# Mutations in a minibinder directed at a Kurthia DUF402 domain-containing protein

Target, a DUF402 domain-containing protein from Kurthia: MKLPPGITGFFDGSASFQMVDSKKFRSICYEVSMHPAIKLLTIQEATYPVNYMCAKFVFYNEPIQVVMNAYYPLFTTTVIAEDGHFVFCDLPEEFCLFEQHYQCITVEDLERMIEEHYLEQLSEVEREQVAFWKPERLGEVIFNAWD

Starting binder, 94 residues: GESAIDRFIRYMRRLWREGKREESNEYLAALAEHIEDPRDRARYQRVVRVYSQVRQEDVAEAFLQLRKLKKILENGPLGPGGERLLEEVARLAQ

Folding the sequences together gives this model.
């Protein structure tokens, strides 16, 4: 799978981009929270320094979050480890409404080690960020909190 | 083994857990003036600013910022004062 240009949230000065509709994302979050096992806590917009929207839930009394890339309609479910990194999780059945609107990236794909062929379509600005931050997993490029 | 930067960051995490946020902010801020590359220094200072605003209960957020600071410090050389500060703090982490 090759990462499309702009997915990191870094653009050169001549590029234009369109953000994924955050109102639609919020609406889906509220609808999913109607399920008795799911409580919506917060929805965070994609603002500097993150390149993703984030909805935080309690699911069967455990925290879980849905993260969605701000520029491509790509999402996953995660748990935050104590050191702040994402633990990518298979999409629970109860959250399947997101898949009707957006593409869920599999844990297998998110956990892939960074290799050059995944980065070929990224802009030079984006490749410079990758070279600096040295992410280990594809999921860390797709959902990042870089400078 | 564990580098001086690794020991420094580990001590910052310890200070955070002990509720000594202002002390960790002071050490992190003091190190900034020793970062020789001006672009790295600017990036470091922006991250320190975010770190200083993290609430005490937001451990994962604080530790994320510390991980970013570690990567910035590892990117290039520190001046002699920076190396000395790292060594002094490493003794405190014992």
């Amino acid at each position: 799978m090759k990462l499309p240009p702009g997915i990191t949230g870094f653009f050169d000065g001549s590029a234009s981009f369109q953000m994924v509709d955050s109102k639609k994302f919020r609406s889906i979050c509220y609808e999913v929270s109607m399920h008795p096992a799911i409580k919506l806590l917060t929805i965070q917009e994609a603002t500097y320094p993150v390149n993703y929207m984030c909805a935080k839930f309690v699911f069967y009394n455990e925290p879980i979050q849905v993260v969605m890339n701000a520029y491509y309609p790509l999402f996953t479910t995660t748990v935050i480890a104590e050191d702040g990194h994402f633990v990518f999780c298979d999409l629970p059945e109860e959250f399947c409404l997101f898949e009707q609107h957006y593409q869920c990236i599999t844990v297998e794909d998110l956990e892939r080690m960074i290799e050059e062929h995944y980065l070929e379509q990224l802009s030079e600005v984006e490749r410079e960020q990758v070279a600096f931050w040295k992410p280990e997993r594809l999921g860390e490029v797709i959902f990042n909190a870089w400078d | 083994g564990e580098s001086a930067i690794d020991r420094f960051i580990r001590y910052m995490r310890r200070l955070w857990r002990e509720g000594k946020r202002e002390e960790s902010n002071e050490y992190l801020a003091a190190l900034a003036e020793h970062i020789e590359d001006p672009r790295d220094r600017a990036r470091y200072q922006r991250v320190v600013r975010v770190y200083s605003q993290v609430r005490q209960e937001d451990v994962a957020e604080a530790f994320l910022q510390l991980r970013k600071l570690k990567k910035i410090l590892e990117n290039g050389p520190l001046g002699p004062g920076g190396e000395r500060l790292l060594e002094e703090v490493a003794r405190l982490a014992q």

The structures and binding outcomes described here were all computed, and none came from an experiment.

The starting binder met two patches of the target. One comprised the aromatic helix residues Phe132 and Trp133 and the loop residues Ala145 and Asp147. It was engaged by Arg43 and Arg46 of binder helix 3 and by Lys68, Lys71, Ile72 and Asn75 of helix 4. The other ran from the acidic loop residues Glu82 and Asp83 to His85 in a strand, and faced binder Arg17 in helix 1 and Phe63 and Arg67 in helix 4. Each design was compared with its parent sequence, the best found up to that point.

## 1. Positions 43, 67, 68 and 75

For the binder carrying methionine in place of Arg43, valine in place of Arg67, and arginine in place of both Lys68 and Asn75, predicted association was strongly disfavored relative to the parent sequence. Met43 lost target Asp147, Val67 lost the salt bridge and backbone hydrogen bond to Asp83, and Arg75 brought like charge near Lys134. Arg68 added packing on target Pro49 and Ala145, apparently too little to compensate.

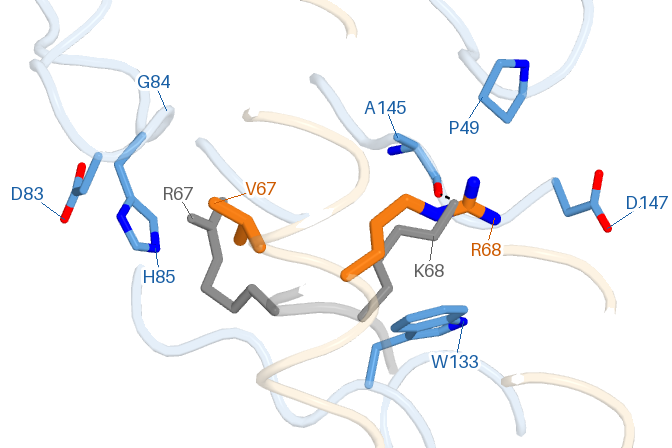
Arginine in place of Lys68 and valine in place of Arg67 near target Asp83, His85, Trp133 and Ala145, with old side chains gray, new ones orange and target residues blue. Here and below, any dashes link polar atoms that lie close in one sampled model; the text counts only contacts that most of the models share.

## 2. Position 50

Alanine in place of Val50 gave a better predicted binder. Neither side chain at this helix 3 position touched the target consistently, so contacts did not explain the gain. The design became the parent sequence.

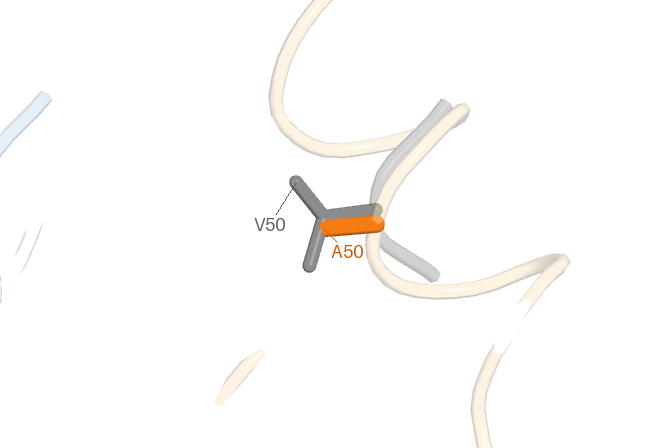
Alanine in place of Val50, with no target residue close enough to draw.

## 3. Positions 40, 43, 60 and 68

Introduced together, asparagine in place of Asp40, lysine in place of Arg43, and leucine in place of both Ala60 and Lys68 produced a large loss in predicted binding. Lys43 no longer packed on target Trp133 or Asp147. Leu68, lacking an amine, gave up the Ala145 backbone hydrogen bond and the Asp147 salt bridge. These losses may have outweighed new packing by Asn40 on Phe132 and Leu60 on Ile80.

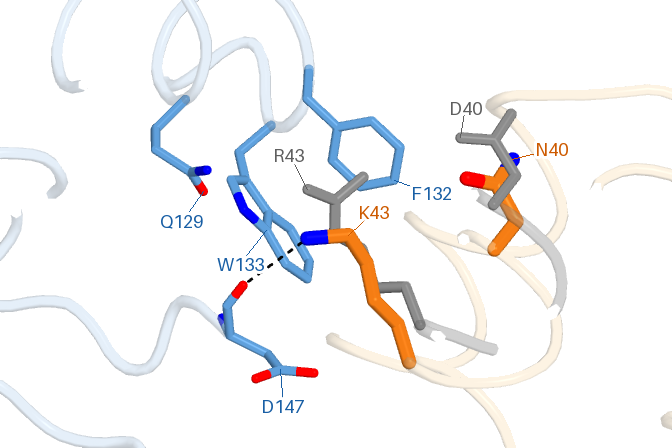
Lysine in place of Arg43 and asparagine in place of Asp40 near target Phe132, Trp133 and Asp147.

## 4. Positions 43, 46 and 68

With aspartate in place of Arg43, proline in place of Arg46 and glutamate in place of Lys68, association was predicted to be strongly disfavored. The complex could not be modelled reliably. Two acids at positions that had faced target Asp147 probably repelled it, and proline may have distorted helix 3.

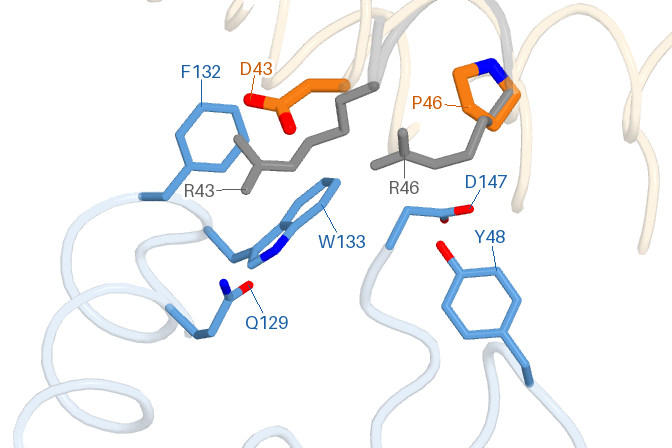
Aspartate in place of Arg43 and proline in place of Arg46, overlaid on the parent pose near target Tyr48, Trp133 and Asp147.

## 5. Positions 17, 43, 59 and 75

Lysine in place of Arg17, methionine in place of Arg43, threonine in place of Val59 and glutamine in place of Asn75 made a worse predicted binder. Lys17 preserved the salt bridge to target Glu82, Thr59 stayed peripheral, and Gln75 added a hydrogen bond to the Phe132 backbone. Met43 kept arginine's packing but lost its hydrogen bond to Asp147, a plausible source of the decline.

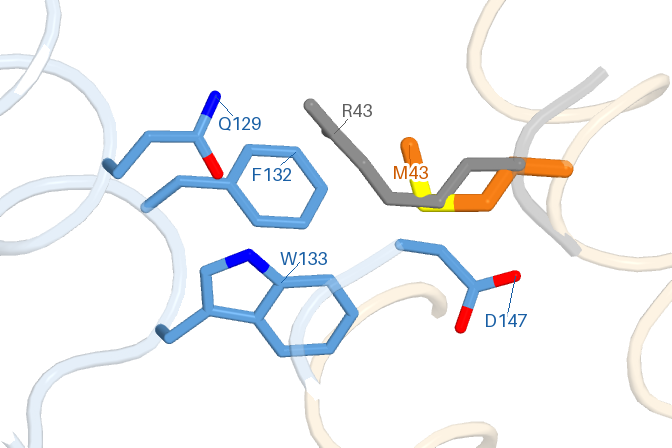
Methionine in place of Arg43 near target Phe132, Trp133 and Asp147.

## 6. Position 55

Introduced into the parent sequence, alanine in place of Arg55 produced a loss in computed binding. This loop position had no stable target contact before or after, so the effect was presumably indirect. Contacts shifted elsewhere, with binder Arg67 and Lys71 losing their hydrogen bonds to target Asp83 and Trp133.

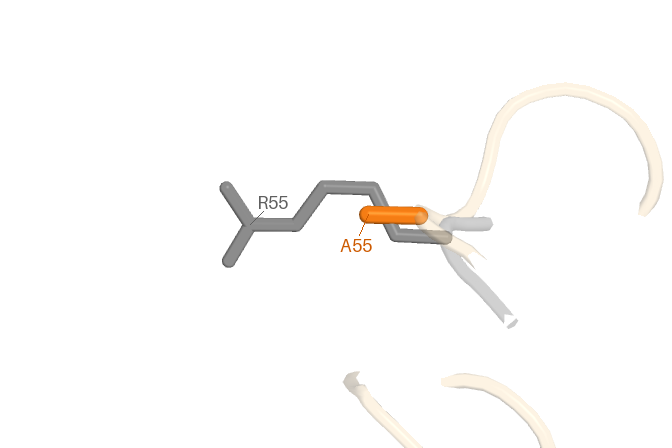
Alanine in place of Arg55, with no target residue within drawing range.

## 7. Position 63

For the binder carrying alanine in place of Phe63, predicted association was on par with the parent sequence, which was retained. Ala63 still touched target Asp83 but not Glu82, and the salt bridge from binder Arg17 to Glu82 disappeared. Both the ring and that bridge therefore seemed dispensable.

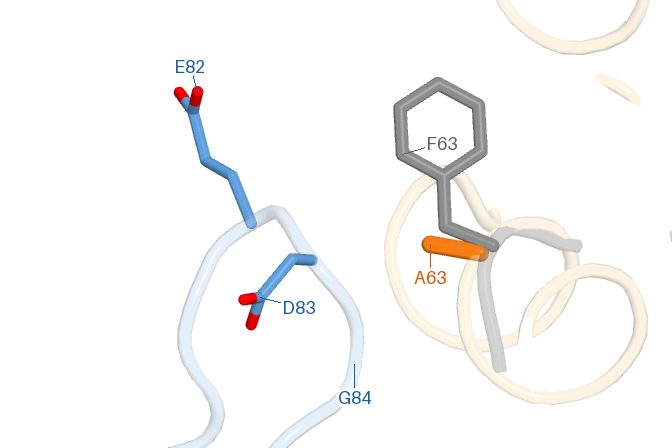
Alanine in place of Phe63 beside target Glu82, Asp83 and Gly84.

## 8. Position 60

Valine in place of Ala60 gave a much worse predicted binder. Alanine, in helix 4, had only grazed the target from Ile80 to Gly84. Valine packed on Ile80, but binder Val47 lost contact with Asp147 and Arg67 lost its Asp83 hydrogen bond while pairing with Glu140. The branched side chain may have been too bulky, displacing the binder.

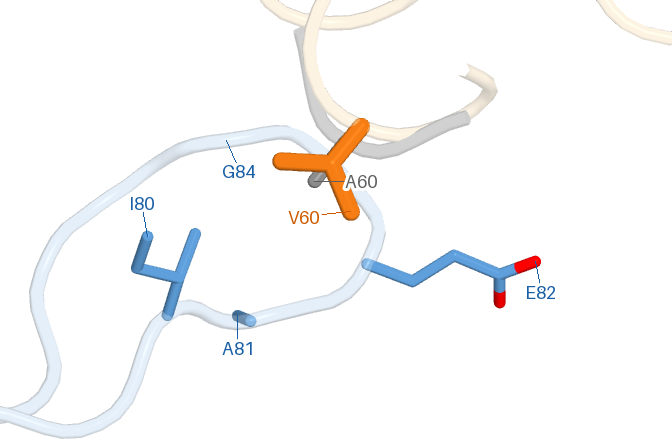
Valine in place of Ala60 beside target Ile80, Ala81, Glu82 and Gly84.

## 9. Positions 43, 67 and 72

Tyrosine in place of Arg43, isoleucine in place of Arg67 and valine in place of Ile72 produced a large loss in predicted binding, and no dependable binding geometry emerged. The mutations removed a positive charge from each patch and shortened a side chain that had rested on target Phe132 and Trp133. Their separate effects were unresolved.

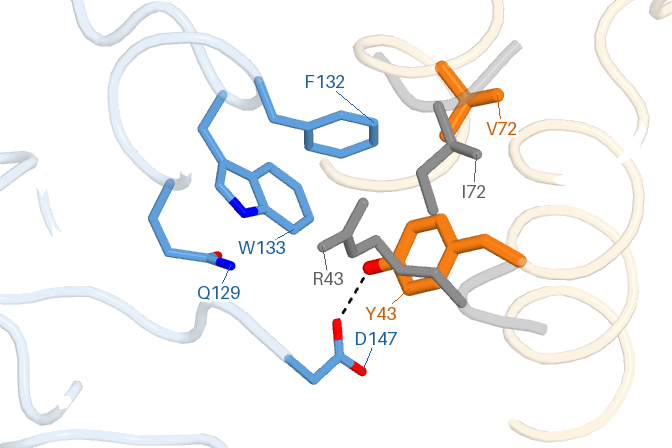
Tyrosine in place of Arg43 and valine in place of Ile72 near target Phe132, Trp133 and Asp147.

## 10. Positions 43, 67 and 72

With methionine in place of Arg43, lysine in place of Arg67 and valine in place of Ile72, modelled association was strongly disfavored. Met43 and Val72 still packed on the target's aromatic pair, but position 43 again lost its hydrogen bond to Asp147. Lys67 only skimmed His85 and Glu140, suggesting that charge alone could not reproduce arginine's contacts.

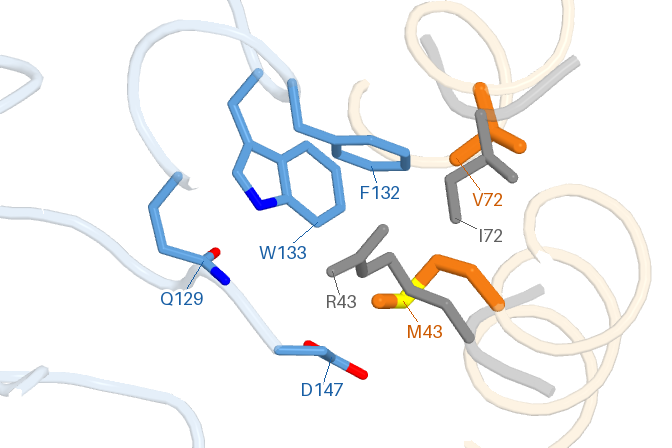
Methionine in place of Arg43 and valine in place of Ile72 beside target Phe132, Trp133 and Asp147.

## 11. Position 63

Lysine in place of Phe63 made a worse predicted binder. It touched target Asp83 but formed no salt bridge with the acidic loop. The bridge from binder Arg17 to Glu82 was lost, as it had been harmlessly with alanine. The additional loss of Arg67 packing on target His85 was thus a likelier explanation.

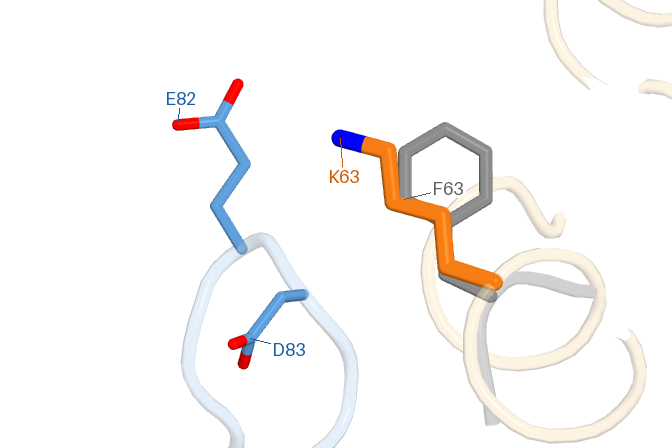
Lysine in place of Phe63 beside target Glu82 and Asp83.

## 12. Positions 43, 71, 72 and 75

Glycine in place of Arg43, arginine in place of Lys71, methionine in place of Ile72 and alanine in place of Asn75 produced a large loss in computed binding. The binder's placement was uncertain. All four original residues had packed on target Phe132 or Trp133, so this patch was probably disrupted, and glycine may also have loosened helix 3.

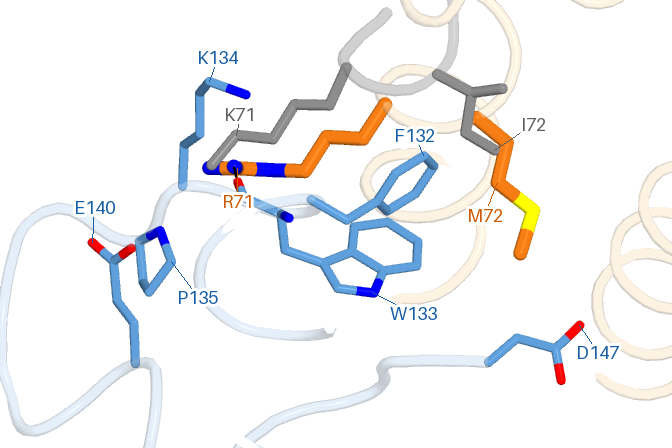
Arginine in place of Lys71 and methionine in place of Ile72 near target Phe132, Trp133 and Lys134.

## 13. Positions 43, 60 and 68

For the binder carrying tyrosine in place of Arg43, leucine in place of Ala60 and isoleucine in place of Lys68, predicted association was strongly disfavored, with no trustworthy model of the complex. The design removed two positive partners of target Asp147 and enlarged position 60, and either change could have contributed.

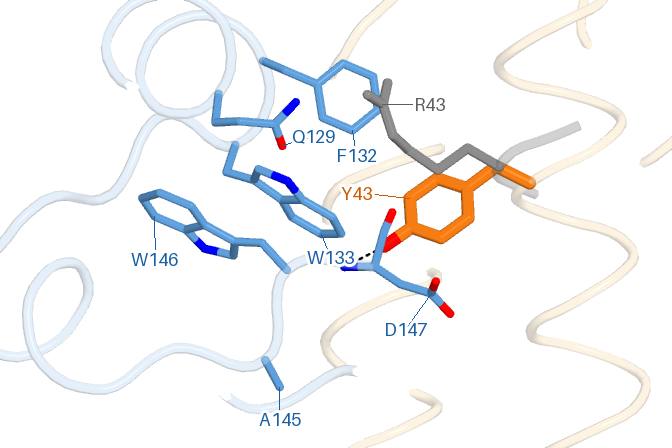
Tyrosine in place of Arg43 near target Phe132, Trp133 and Asp147.

## 14. Positions 40, 60, 68 and 71

Threonine in place of Asp40, serine in place of Ala60, glutamine in place of Lys68 and phenylalanine in place of Lys71 gave a much worse predicted binder. Its orientation was unresolved. Neutral glutamine could not sustain the salt bridge to target Asp147, nor phenylalanine a side-chain hydrogen bond to the Trp133 backbone, which may have undermined the interface.

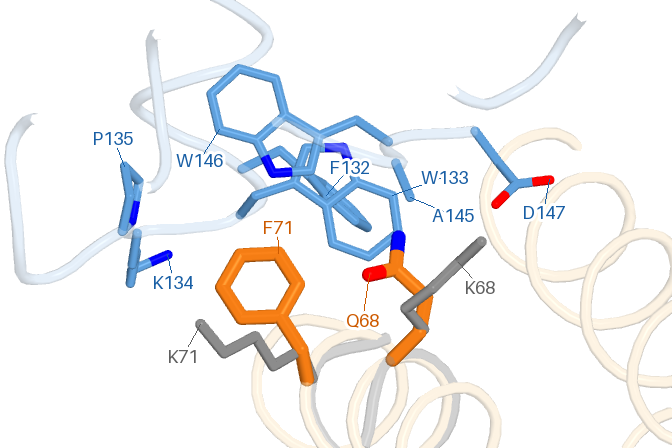
Glutamine in place of Lys68 and phenylalanine in place of Lys71, overlaid on the parent pose near target Trp133, Ala145 and Asp147.

## 15. Position 43

Introduced alone, serine in place of Arg43 produced a large loss in predicted binding. Serine still touched target Phe132 but reached neither Trp133 nor Asp147, and binder Arg67 and Lys71 lost backbone hydrogen bonds to the target. Arginine probably suited this site because its long chain lay against the rings while its charged tip engaged the acid.

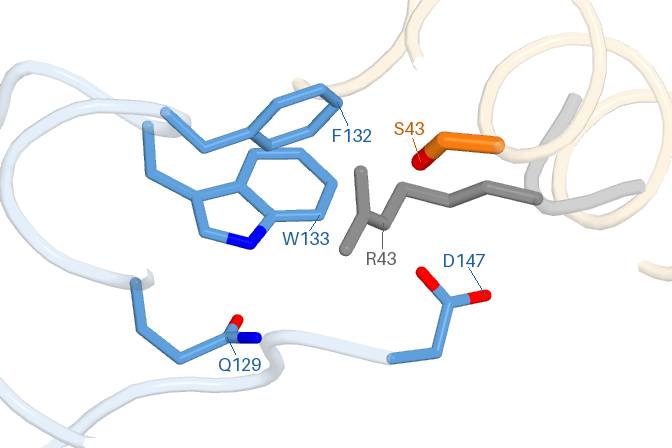
Serine in place of Arg43 near target Phe132, Trp133 and Asp147.

## 16. Positions 63, 67 and 75

With tyrosine in place of both Phe63 and Asn75 and lysine in place of Arg67, association was predicted to be disfavored relative to the parent sequence. Tyr63 kept contact with target Asp83 but lost Glu82, and Tyr75 still packed on Phe132. Lys67 held no lasting contact, so disengagement from Asp83 and His85 was a possible cause.

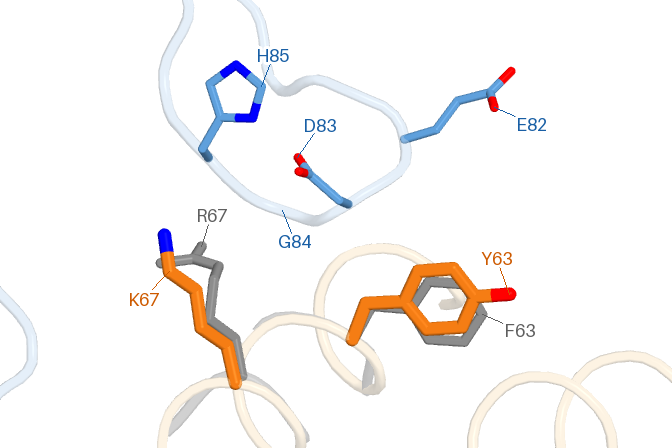
Tyrosine in place of Phe63 and lysine in place of Arg67 near target Glu82, Asp83 and His85.

## 17. Positions 16, 40, 63 and 64

Threonine in place of Trp16, asparagine in place of Asp40, alanine in place of Phe63 and isoleucine in place of Leu64 made a better predicted binder, which became the parent sequence. Where Leu64 had been marginal, Ile64 packed on target Ile80 and Gly84, and Asn40 settled against Phe132. Ala63 made little contact and position 16 none that persisted. Binder Arg46 gained a salt bridge to Asp147 as Lys68 lost one. Improved packing may have driven the gain, but no mutation could be credited individually.

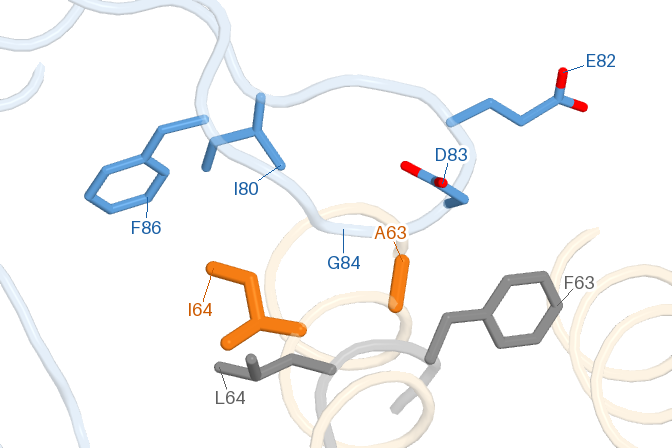
Isoleucine in place of Leu64 and alanine in place of Phe63 near target Ile80, Asp83, Gly84 and Phe86.

## 18. Positions 47, 65 and 67

Introduced into the new parent sequence, threonine in place of both Val47 and Gln65 and tyrosine in place of Arg67 produced a gain in predicted binding, and all three were kept. Tyr67 gave up salt bridges to target Asp83 and Glu140 but packed along Asp83, Gly84 and His85, perhaps because a flat ring suited that surface. Thr47 only brushed Asp147, and Thr65 made no regular contact. Binder Lys68 regained its Asp147 salt bridge and Glu61 formed one with target Lys56, so the gain could not be assigned to tyrosine alone.

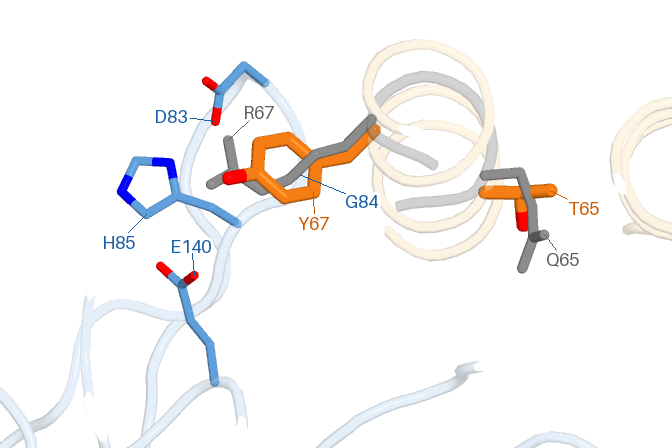
Tyrosine in place of Arg67 and threonine in place of Gln65 near target Asp83, Gly84, His85 and Glu140.

## The best design and what the target favored

Design 18 was the best overall, with a confidently modelled interface and far better predicted binding than the starting binder. It combined the mutations of designs 2, 17 and 18.

Final sequence: GESAIDRFIRYMRRLTREGKREESNEYLAALAEHIEDPRNRARYQRTVRAYSQVRQEDVAEAAITLYKLKKILENGPLGPGGERLLEEVARLAQ

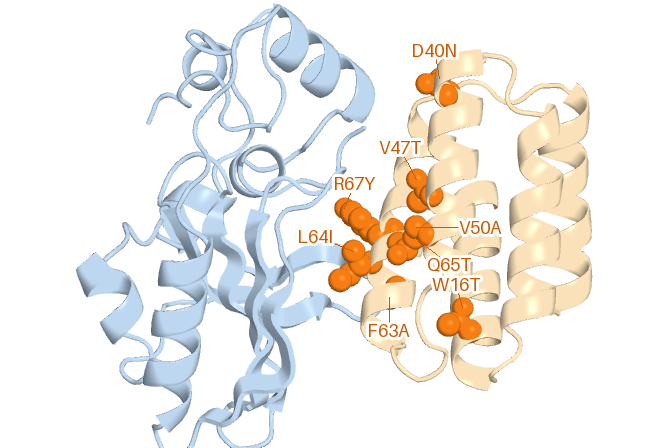
The final complex, with the target pale blue, the binder pale orange and side chains that differ from the start as orange spheres.

The predictions favored long, positively charged side chains around target Asp147, supplied by binder Arg43, Arg46 and Lys68. Arg43 had the clearest support, since every design that replaced it fared worse. Lys68 also bonded to the Ala145 backbone, although it was never mutated alone. Target Phe132 and Trp133 were covered by Arg43, Lys68, Lys71 and hydrophobic Ile72, with neutral Asn40 packing alongside and Asn75 hydrogen-bonding to their backbone.

At the second patch, the favored designs relied more on packing: Ile64 against target Ile80, Gly84 and Phe86, and Tyr67 along Asp83 to His85. Small alanine was preferred at binder position 60 and sufficed at 63. Away from direct contact, the predictions favored Ala50 and Arg55. They argued against shortening Arg43, putting neutral or acidic residues at 43 or 68, adding bulk at 60, and placing lysine at 63 or 67.